User: Here is the target, a bacterial winged helix-turn-helix transcriptional regulator: MVEQSAHLDAVFHALSDPTRRAMLGHLAERERTIGELATPFRMTLAGASKHVRVLERAGLVTRMIRGRTHLCRLQAERLAEADAWLRHYERFWNNSLDILEDLLREDDRKETETKEG

And here is the starting nanobody: QVQLQESGGGLVQPGGSLRLSCAASGRTFSFNAMGWFRQAPGKGREFVASIIVIFDAIDYTDSVKGRFTISRDNAKNTMYLQMNNLKPEDTATYYCARGDSVLNPRRPENYDHWGQGTQVTVSS

Predicted starting complex, target first:
């Protein structure tokens, strides 16, 4: 059994919202201020800041302060950790498809080959 | 190890259309940038389009905006590039690629897996 950690919980929570995923997409291209992140979604600075705090708690975003300007930067390391965790479960997904294939063959009135999708 | 295979290239007249496919063998997770690049003879690889599925993020180089559409079919583990209103300057070998991460998808140096390429030629 793979142990979950608190940072994985935070990452998956952060990724559960489509607006936060879209913000990360903008940050993948370049660093942006909170205002720049708010503009595409027509949200207030307060609303965008709330989303950024969730991303920061997850370790997906850090802030860089230059004078009075706060630049948000994507941190891909925690995202890579979540990806690696999901890859650990890939074998269970394949096994589930193997089981489904066996069940279909037991009911088989026609020959069918199934690939995992 | 991810293997990528492009198909769908060919010879087409100006104004024509082609759809390129990039089939992945093995699983590609939604946590990587996937991109299309092209290379004309004697030139470096040029960014065309990218997609990051987990972020619903799509980007295009300016010269193809409005003419090219990138998409992905997760069930088939296949990425597509629909190319409409093709022009002679689109002539190139087109490569699909998978990035190391989601970062800086316009930069070819951030991609660690490349297909073999498919030729697109736009000529009368």
């Amino acid at each position: 059994m793979v142990e979950q950690s608190a940072h994985l919980d935070a990452v998956f929570h952060a990724l559960s919202d489509p607006t936060r995923r879209a913000m990360l997409g903008h940050l993948a291209e370049r660093e942006r201020t909170i205002g720049e992140l708010a503009t595409p979604f027509r949200m207030t600075l307060a609303g965008a800041s709330k989303h950024v705090r969730v991303l920061e708690r997850a370790g997906l975003v850090t802030r860089m302060i230059r004078g009075r300007t706060h630049l948000c930067r994507l941190q891909a390391e925690r995202l890579a950790e979540a990806d690696a965790w999901l890859r650990h479960y890939e074998r269970f997904w394949n096994n589930s498809l193997d089981i489904l294939e066996d069940l279909l063959r037991e009911d088989d009135r026609k020959e069918t080959e199934t690939k995992e999708g | 190890q991810v293997q990528l295979q492009e198909s769908g290239g060919g010879l087409v007249q100006p104004g024509g259309s082609l759809r390129l496919s990039c089939a992945a063998s093995g699983r590609t997770f939604s946590f990587n940038a996937m991109g299309w690049f092209r290379q004309a003879p004697g030139k470096g690889r040029e960014f065309v389009a990218s997609i990051i599925v987990i972020f619903d993020a799509i980007d295009y180089t300016d010269s193809v905006k409005g003419r090219f559409t990138i998409s992905r079919d997760n069930a088939k583990n296949t990425m597509y590039l629909q190319m409409n209103n093709l022009k002679p300057e689109d002539t190139a070998t087109y490569y699909c690629a998978r990035g190391d991460s989601v970062l800086n998808p316009r930069r070819p140096e951030n991609y660690d897996h490349w297909g073999q390429g498919t030729q697109v030629t736009v000529s009368s």

Where do they meet?

Expert: The site is mostly helical. It includes the target's Leu15, the stretch from Arg21 to Glu29 and the stretch from Ala76 to Arg87, plus Leu74 on a strand. All three of the nanobody's CDR loops reach the target. Numbering is sequential along each chain and follows no antibody scheme. Every structure here, and every gain, loss or lack of change, is a computed estimate and not a measurement.

User: The first step mutates the nanobody's phenylalanine 29 to methionine. Phe29, in CDR1, lies against the target's Arg87. What happens?

Expert: The prediction is a large loss, with no reliable binding pose. A flat ring may suit the arginine better than a flexible chain, though one contact hardly explains so big a drop. The starting design remains the current lead.

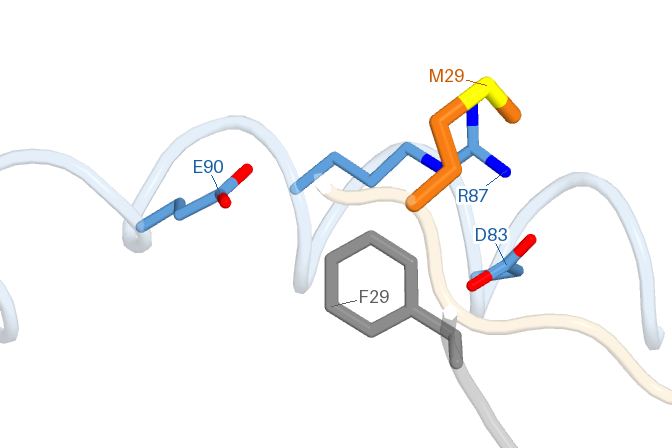
Phenylalanine 29 to methionine, overlaid on the earlier pose near target Asp83, Arg87 and Glu90, with the old side chain gray, the new one orange and target residues blue. In every panel, a dashed line is a polar contact in that particular model; some don't hold up in repeat predictions, and the text doesn't count them.

User: What about threonine 28 to asparagine? Thr28, also in CDR1, has no lasting contact with the target.

Expert: There is essentially no predicted change. Asn28 makes no lasting contact either, which is probably why the swap matters little. It is not kept.

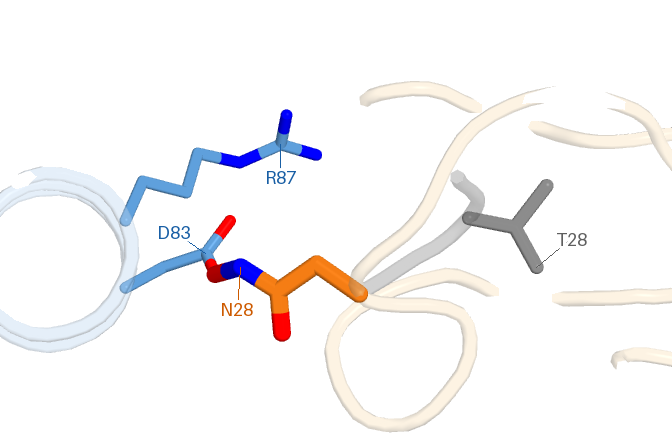
Threonine 28 to asparagine near target Asp83 and Arg87, with the old binder overlaid on the new pose.

User: Suppose threonine 28 to asparagine comes with alanine 57 to tyrosine. Ala57, in CDR2, only grazes target Gly25.

Expert: That gives a predicted gain, and the design with both mutations becomes the current lead. Tyr57 rests on the target's Gly25 and His26 and hydrogen bonds to its Glu29. Since Asn28 was neutral alone and still makes no steady contact, the tyrosine likely deserves the credit. Glycine has no side chain, leaving room for a ring to lie against the helix.

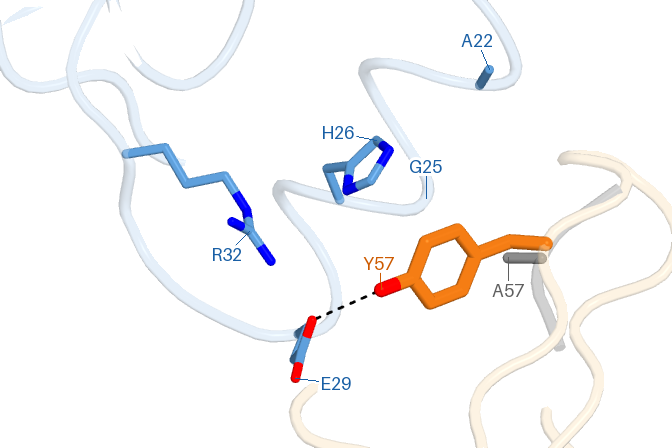
Alanine 57 to tyrosine beside target Gly25, His26 and Glu29.

User: Next are phenylalanine 31 to arginine and arginine 106 to tyrosine. Phe31 in CDR1 sits on target Leu79, Asp83 and Leu86, while Arg106 in CDR3 forms a salt bridge with target Glu29.

Expert: Together they bring a large predicted loss and are dropped. No dependable pose emerges. One mutation puts a charge against two leucines and the other removes a charge pair, so either could be responsible.

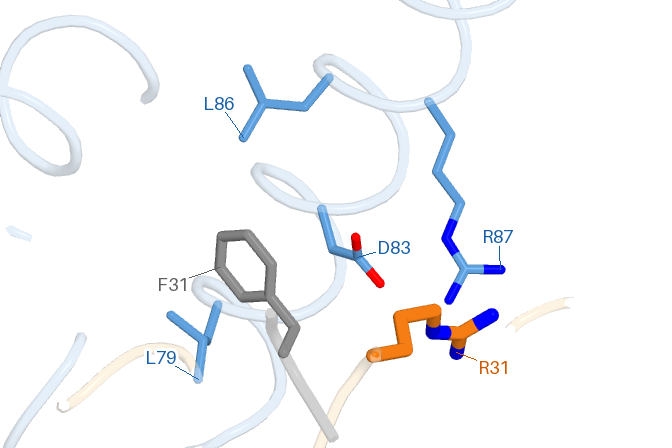
Phenylalanine 31 to arginine, overlaid on the earlier pose by target Leu79, Asp83 and Leu86.

User: How does tyrosine 57 to phenylalanine fare? Tyr57 has its ring on target Gly25 and His26 and its hydrogen bond to Glu29.

Expert: It comes out as a predicted loss, so tyrosine stays. Phe57 covers the same glycine and histidine but cannot make the hydrogen bond. The two side chains differ only by a hydroxyl, which suggests that this bond contributes beyond the ring's packing.

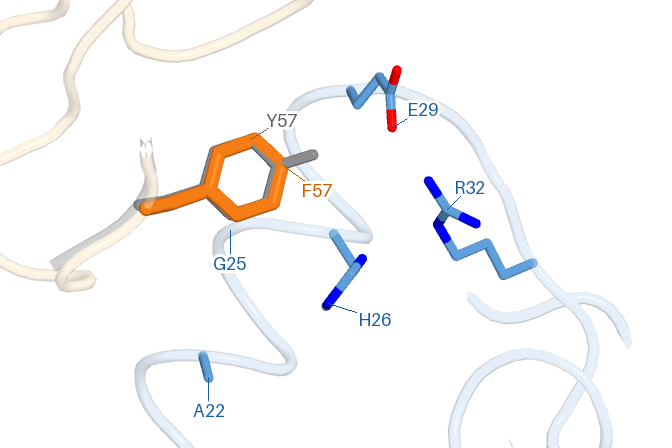
Tyrosine 57 to phenylalanine beside target Gly25, His26 and Glu29.

User: In CDR3, take valine 102 to leucine with proline 105 to arginine. Val102 presses on target Leu79, and Pro105 brushes target Ala28 and Glu29.

Expert: A large loss is predicted, and neither is kept. Leu102 only skims the target's Ala28 and Leu79, and Arg105 finds no steady partner. The nanobody's Leu103 also leaves target Ala76, and Arg106 loses its salt bridge. Extra bulk or the removal of a rigid proline may reshape the loop, but this step cannot separate the two.

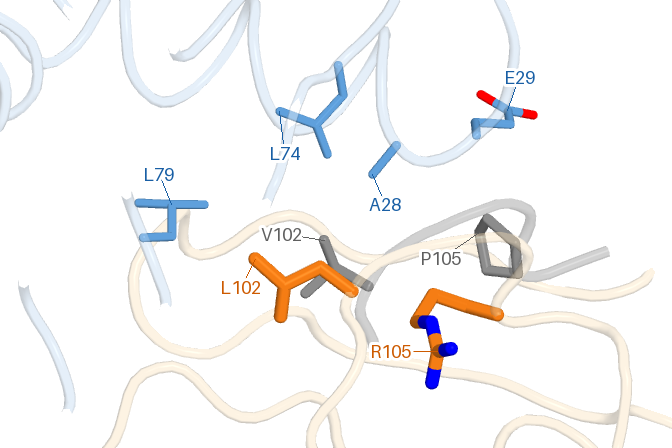
Valine 102 to leucine and proline 105 to arginine, with target Ala28, Glu29, Leu74 and Leu79.

User: And arginine 27 to phenylalanine with phenylalanine 31 to glycine? Arg27 in CDR1 forms a salt bridge with target Glu90, and Phe31 covers target Leu79, Asp83 and Leu86.

Expert: This pair also shows a large predicted loss, without a trustworthy pose, and is set aside. Glycine would leave the leucines uncovered, a plausible cause, although the salt bridge is removed at the same time.

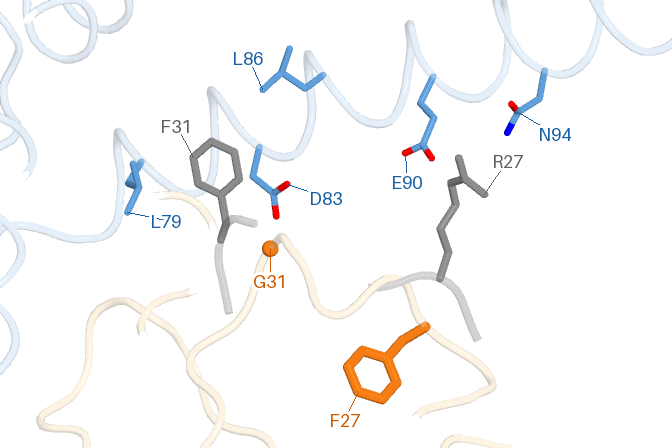
Phenylalanine 31 to glycine and arginine 27 to phenylalanine, overlaid on the earlier pose near target Leu79, Leu86 and Glu90.

User: Now tyrosine 57 to arginine with asparagine 104 to serine. Tyr57 meets target Gly25, His26 and Glu29, and the backbone of Asn104 in CDR3 hydrogen bonds to the backbone of target Ala28.

Expert: The current lead holds, as the predicted loss is large and the pose uncertain. Serine could in principle keep a backbone bond, so suspicion falls more on the missing tyrosine, though this step alone cannot confirm it.

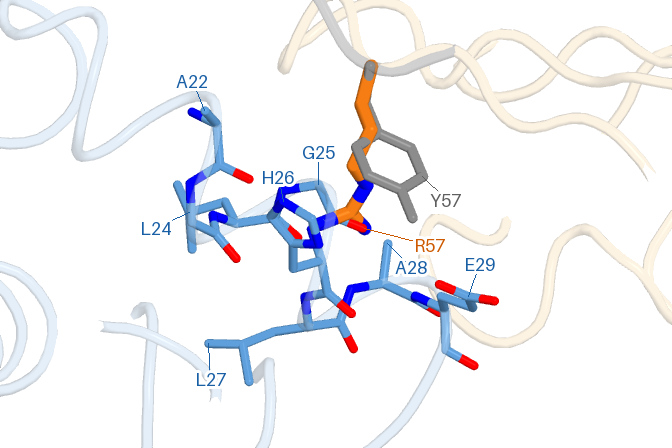
Tyrosine 57 to arginine, overlaid on the earlier pose by target Gly25, His26 and Glu29.

User: What does aspartate 59 to glycine do? Asp59, in CDR2, sits close to target Glu29.

Expert: It yields a predicted gain and joins the current lead. Gly59 has no steady contact itself, but the nanobody's Tyr57 and Pro105 now both pack against target Glu29, and Pro105 also settles on Ala28. Tyr57 gives up His26. Removing one of two neighboring negative charges probably relieves repulsion and lets the loops close around the glutamate.

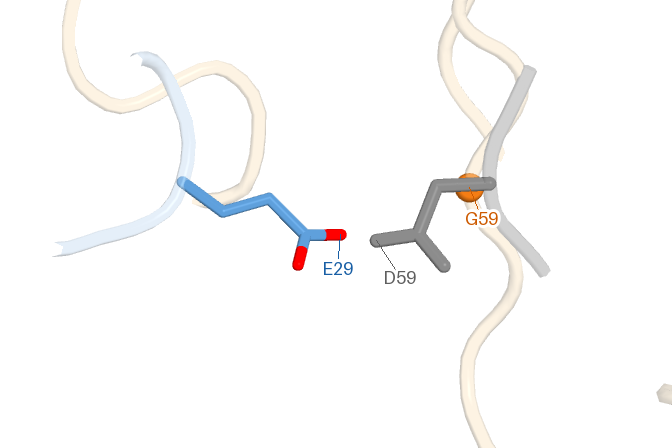
Aspartate 59 to glycine near target Glu29.

User: What if tyrosine 57 to arginine is made alone? Tyr57 now lies on target Gly25 and Glu29, still with its hydrogen bond.

Expert: The result is a large predicted loss, and it is not carried forward. The nanobody adopts a different pose, where Arg57 forms a salt bridge with target Asp83 and lies against the like-charged Arg87. Arginine might seem a natural partner for Glu29, but it apparently cannot replace the ring's fit on the helix.

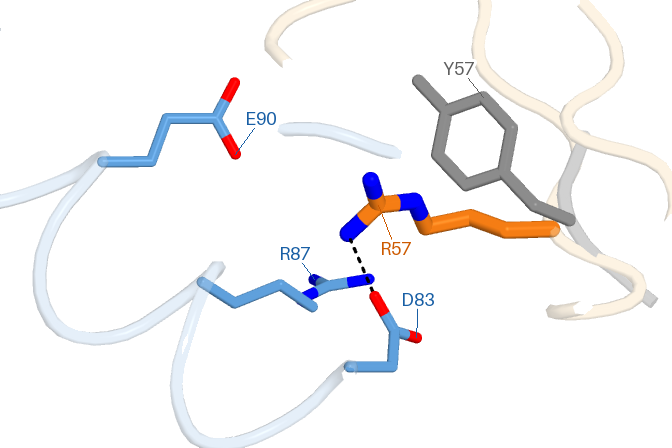
Tyrosine 57 to arginine with target Asp83, Arg87 and Glu90, the old binder overlaid on the new pose.

User: Consider arginine 27 to leucine with asparagine 104 to glycine. In the current lead, Arg27 just grazes target Arg87, and Asn104 has its backbone bond to target Ala28.

Expert: This is a predicted gain, and both enter the current lead. Leu27 makes no steady contact, while Gly104 keeps the backbone bond. The pose shifts: the nanobody's Phe55 reaches target Leu15, Tyr57 regains His26, and Phe29 leaves Arg87. Removing a positive charge near Arg87 may help, as may glycine's backbone freedom, but neither mutation is tested alone.

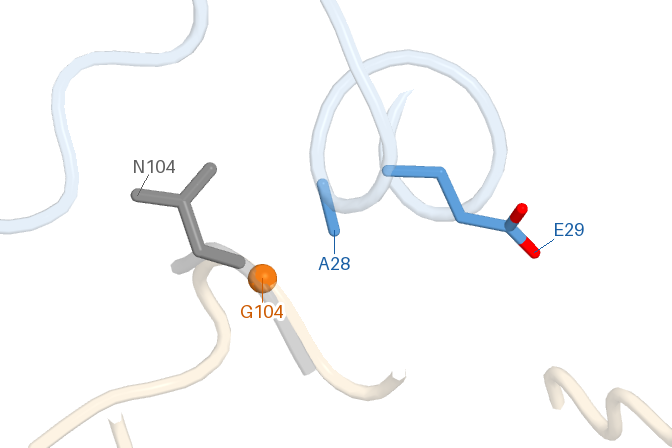
Asparagine 104 to glycine beside target Ala28 and Glu29.

User: Then come tyrosine 57 to aspartate and arginine 106 to leucine. Tyr57 touches target Gly25, His26 and Glu29, and Arg106 packs and pairs with that same glutamate.

Expert: They are discarded after a large predicted loss, with no credible pose. Target Glu29 would lose both polar partners and face a new negative charge, which could account for it, though each mutation's share is unknown.

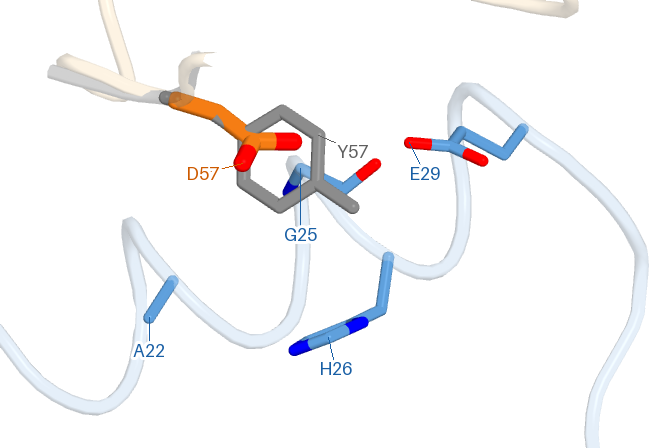
Tyrosine 57 to aspartate, overlaid on the earlier pose by target Gly25, His26 and Glu29.

User: How about isoleucine 52 to leucine with tyrosine 57 to serine? Ile52 in CDR2 lightly touches target Ala28, and Tyr57 spans target Gly25, His26 and Glu29.

Expert: The predicted loss is large, leaving the current lead unchanged. Leu52 skims the target's Gly25 and Ala28, and Ser57 hardly reaches Gly25. The nanobody's Phe31 picks up target Ala82, but Phe55 loses Leu15 and Val102 loses Leu79. Serine has a hydroxyl, yet seems too short to deliver it to Glu29. Leu52 may add to the damage.

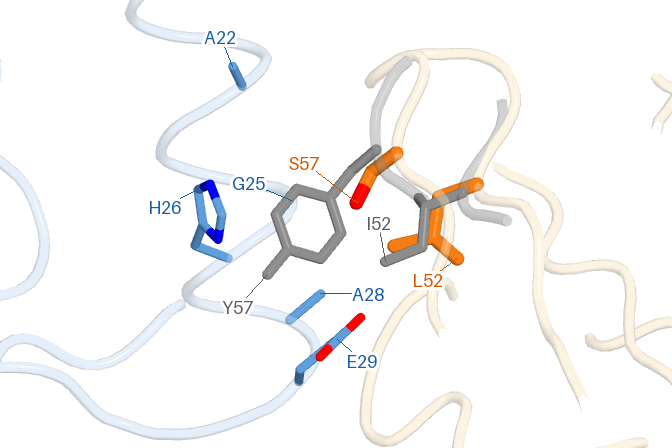
Tyrosine 57 to serine and isoleucine 52 to leucine, with target Gly25, His26, Ala28 and Glu29.

User: And if tyrosine 57 to serine is paired with isoleucine 54 to leucine? Ile54 in CDR2 makes glancing contact with target Leu15, Arg21 and Leu79.

Expert: That is a predicted loss too, though a smaller one, and it is not kept. Leu54 packs against target Leu15 and Phe31 again gains Ala82, but the nanobody's Phe55 comes off Leu15 and Arg21. Ser57 once more only brushes Gly25. The missing tyrosine, common to both steps, is the likeliest cause.

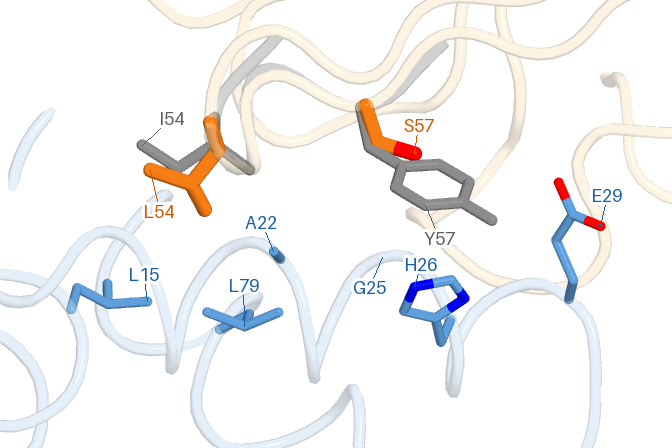
Tyrosine 57 to serine and isoleucine 54 to leucine, with target Leu15, Gly25, Glu29 and Leu79.

User: What of isoleucine 54 to valine alone, given Ile54's light contacts with target Leu15, Arg21 and Leu79?

Expert: The prediction is about level, so isoleucine stays. Val54 grazes the same three residues, and the nanobody's Val102 adds contact with target Leu74. A side chain so loosely engaged can evidently spare a methyl group.

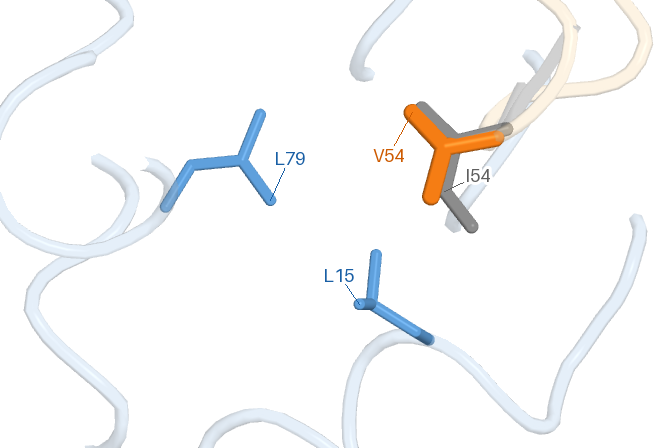
Isoleucine 54 to valine near target Leu15 and Leu79.

User: Take asparagine 28 to threonine with isoleucine 52 to tryptophan. Asn28 now brushes target Arg87, and Ile52 brushes target Ala28.

Expert: A large predicted loss follows, with no well-defined pose, and both are dropped. Threonine and asparagine were interchangeable at position 28 earlier, so the bulky tryptophan is the likelier cause, perhaps by crowding the target's helix.

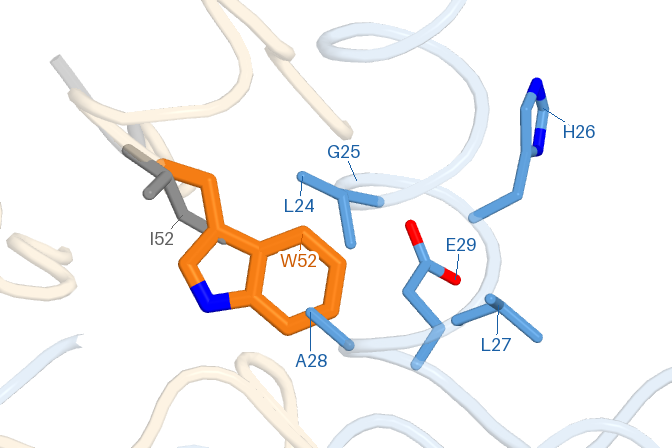
Isoleucine 52 to tryptophan, overlaid on the earlier pose by target Gly25, Ala28 and Glu29.

User: Which design is best overall?

Expert: It is the current lead, carrying arginine 27 to leucine, threonine 28 to asparagine, alanine 57 to tyrosine, aspartate 59 to glycine and asparagine 104 to glycine. It shows a large predicted gain over the start, with a confidently modelled interface.

Its sequence is: QVQLQESGGGLVQPGGSLRLSCAASGLNFSFNAMGWFRQAPGKGREFVASIIVIFDYIGYTDSVKGRFTISRDNAKNTMYLQMNNLKPEDTATYYCARGDSVLGPRRPENYDHWGQGTQVTVSS

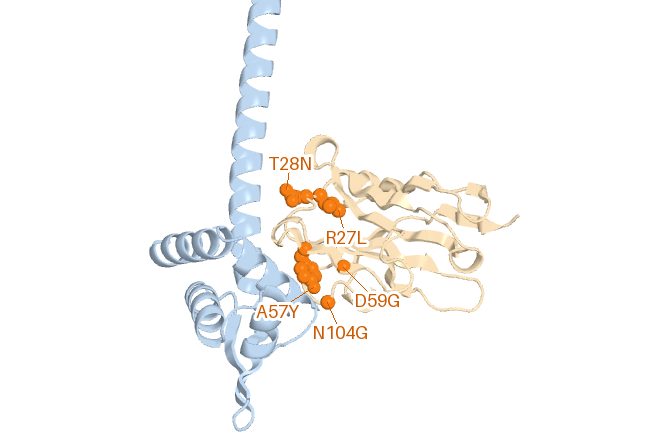
The whole final complex, with the target pale blue, the binder pale orange and side chains that differ from the start as orange spheres.

User: So what does this target want from a binder?

Expert: The predictions favor nonpolar side chains over its leucines. The nanobody's Phe55 spans target Leu15, Arg21, Leu24, Gly25, Leu74 and Leu79, and Phe31 covers Leu79, Asp83 and Leu86. Val102 adds to the packing on target Leu79, and Leu103 rests on Leu74 and Ala76. Phe55 and Leu103 are never varied, so their roles are inferred from contacts alone.

Around target Glu29, the predictions favor tyrosine at nanobody position 57, supplying both ring and hydroxyl, with Pro105 packing alongside and Arg106 providing the opposite charge. Position 104 bonds to target Ala28 through its backbone, so glycine suffices.

They disfavor an acidic side chain near target Glu29, as at position 59, and every tested replacement for Tyr57. Methionine at 29 also fares badly, as do paired mutations that remove Phe31 or Arg106, alter Val102 and Pro105, or put tryptophan at 52.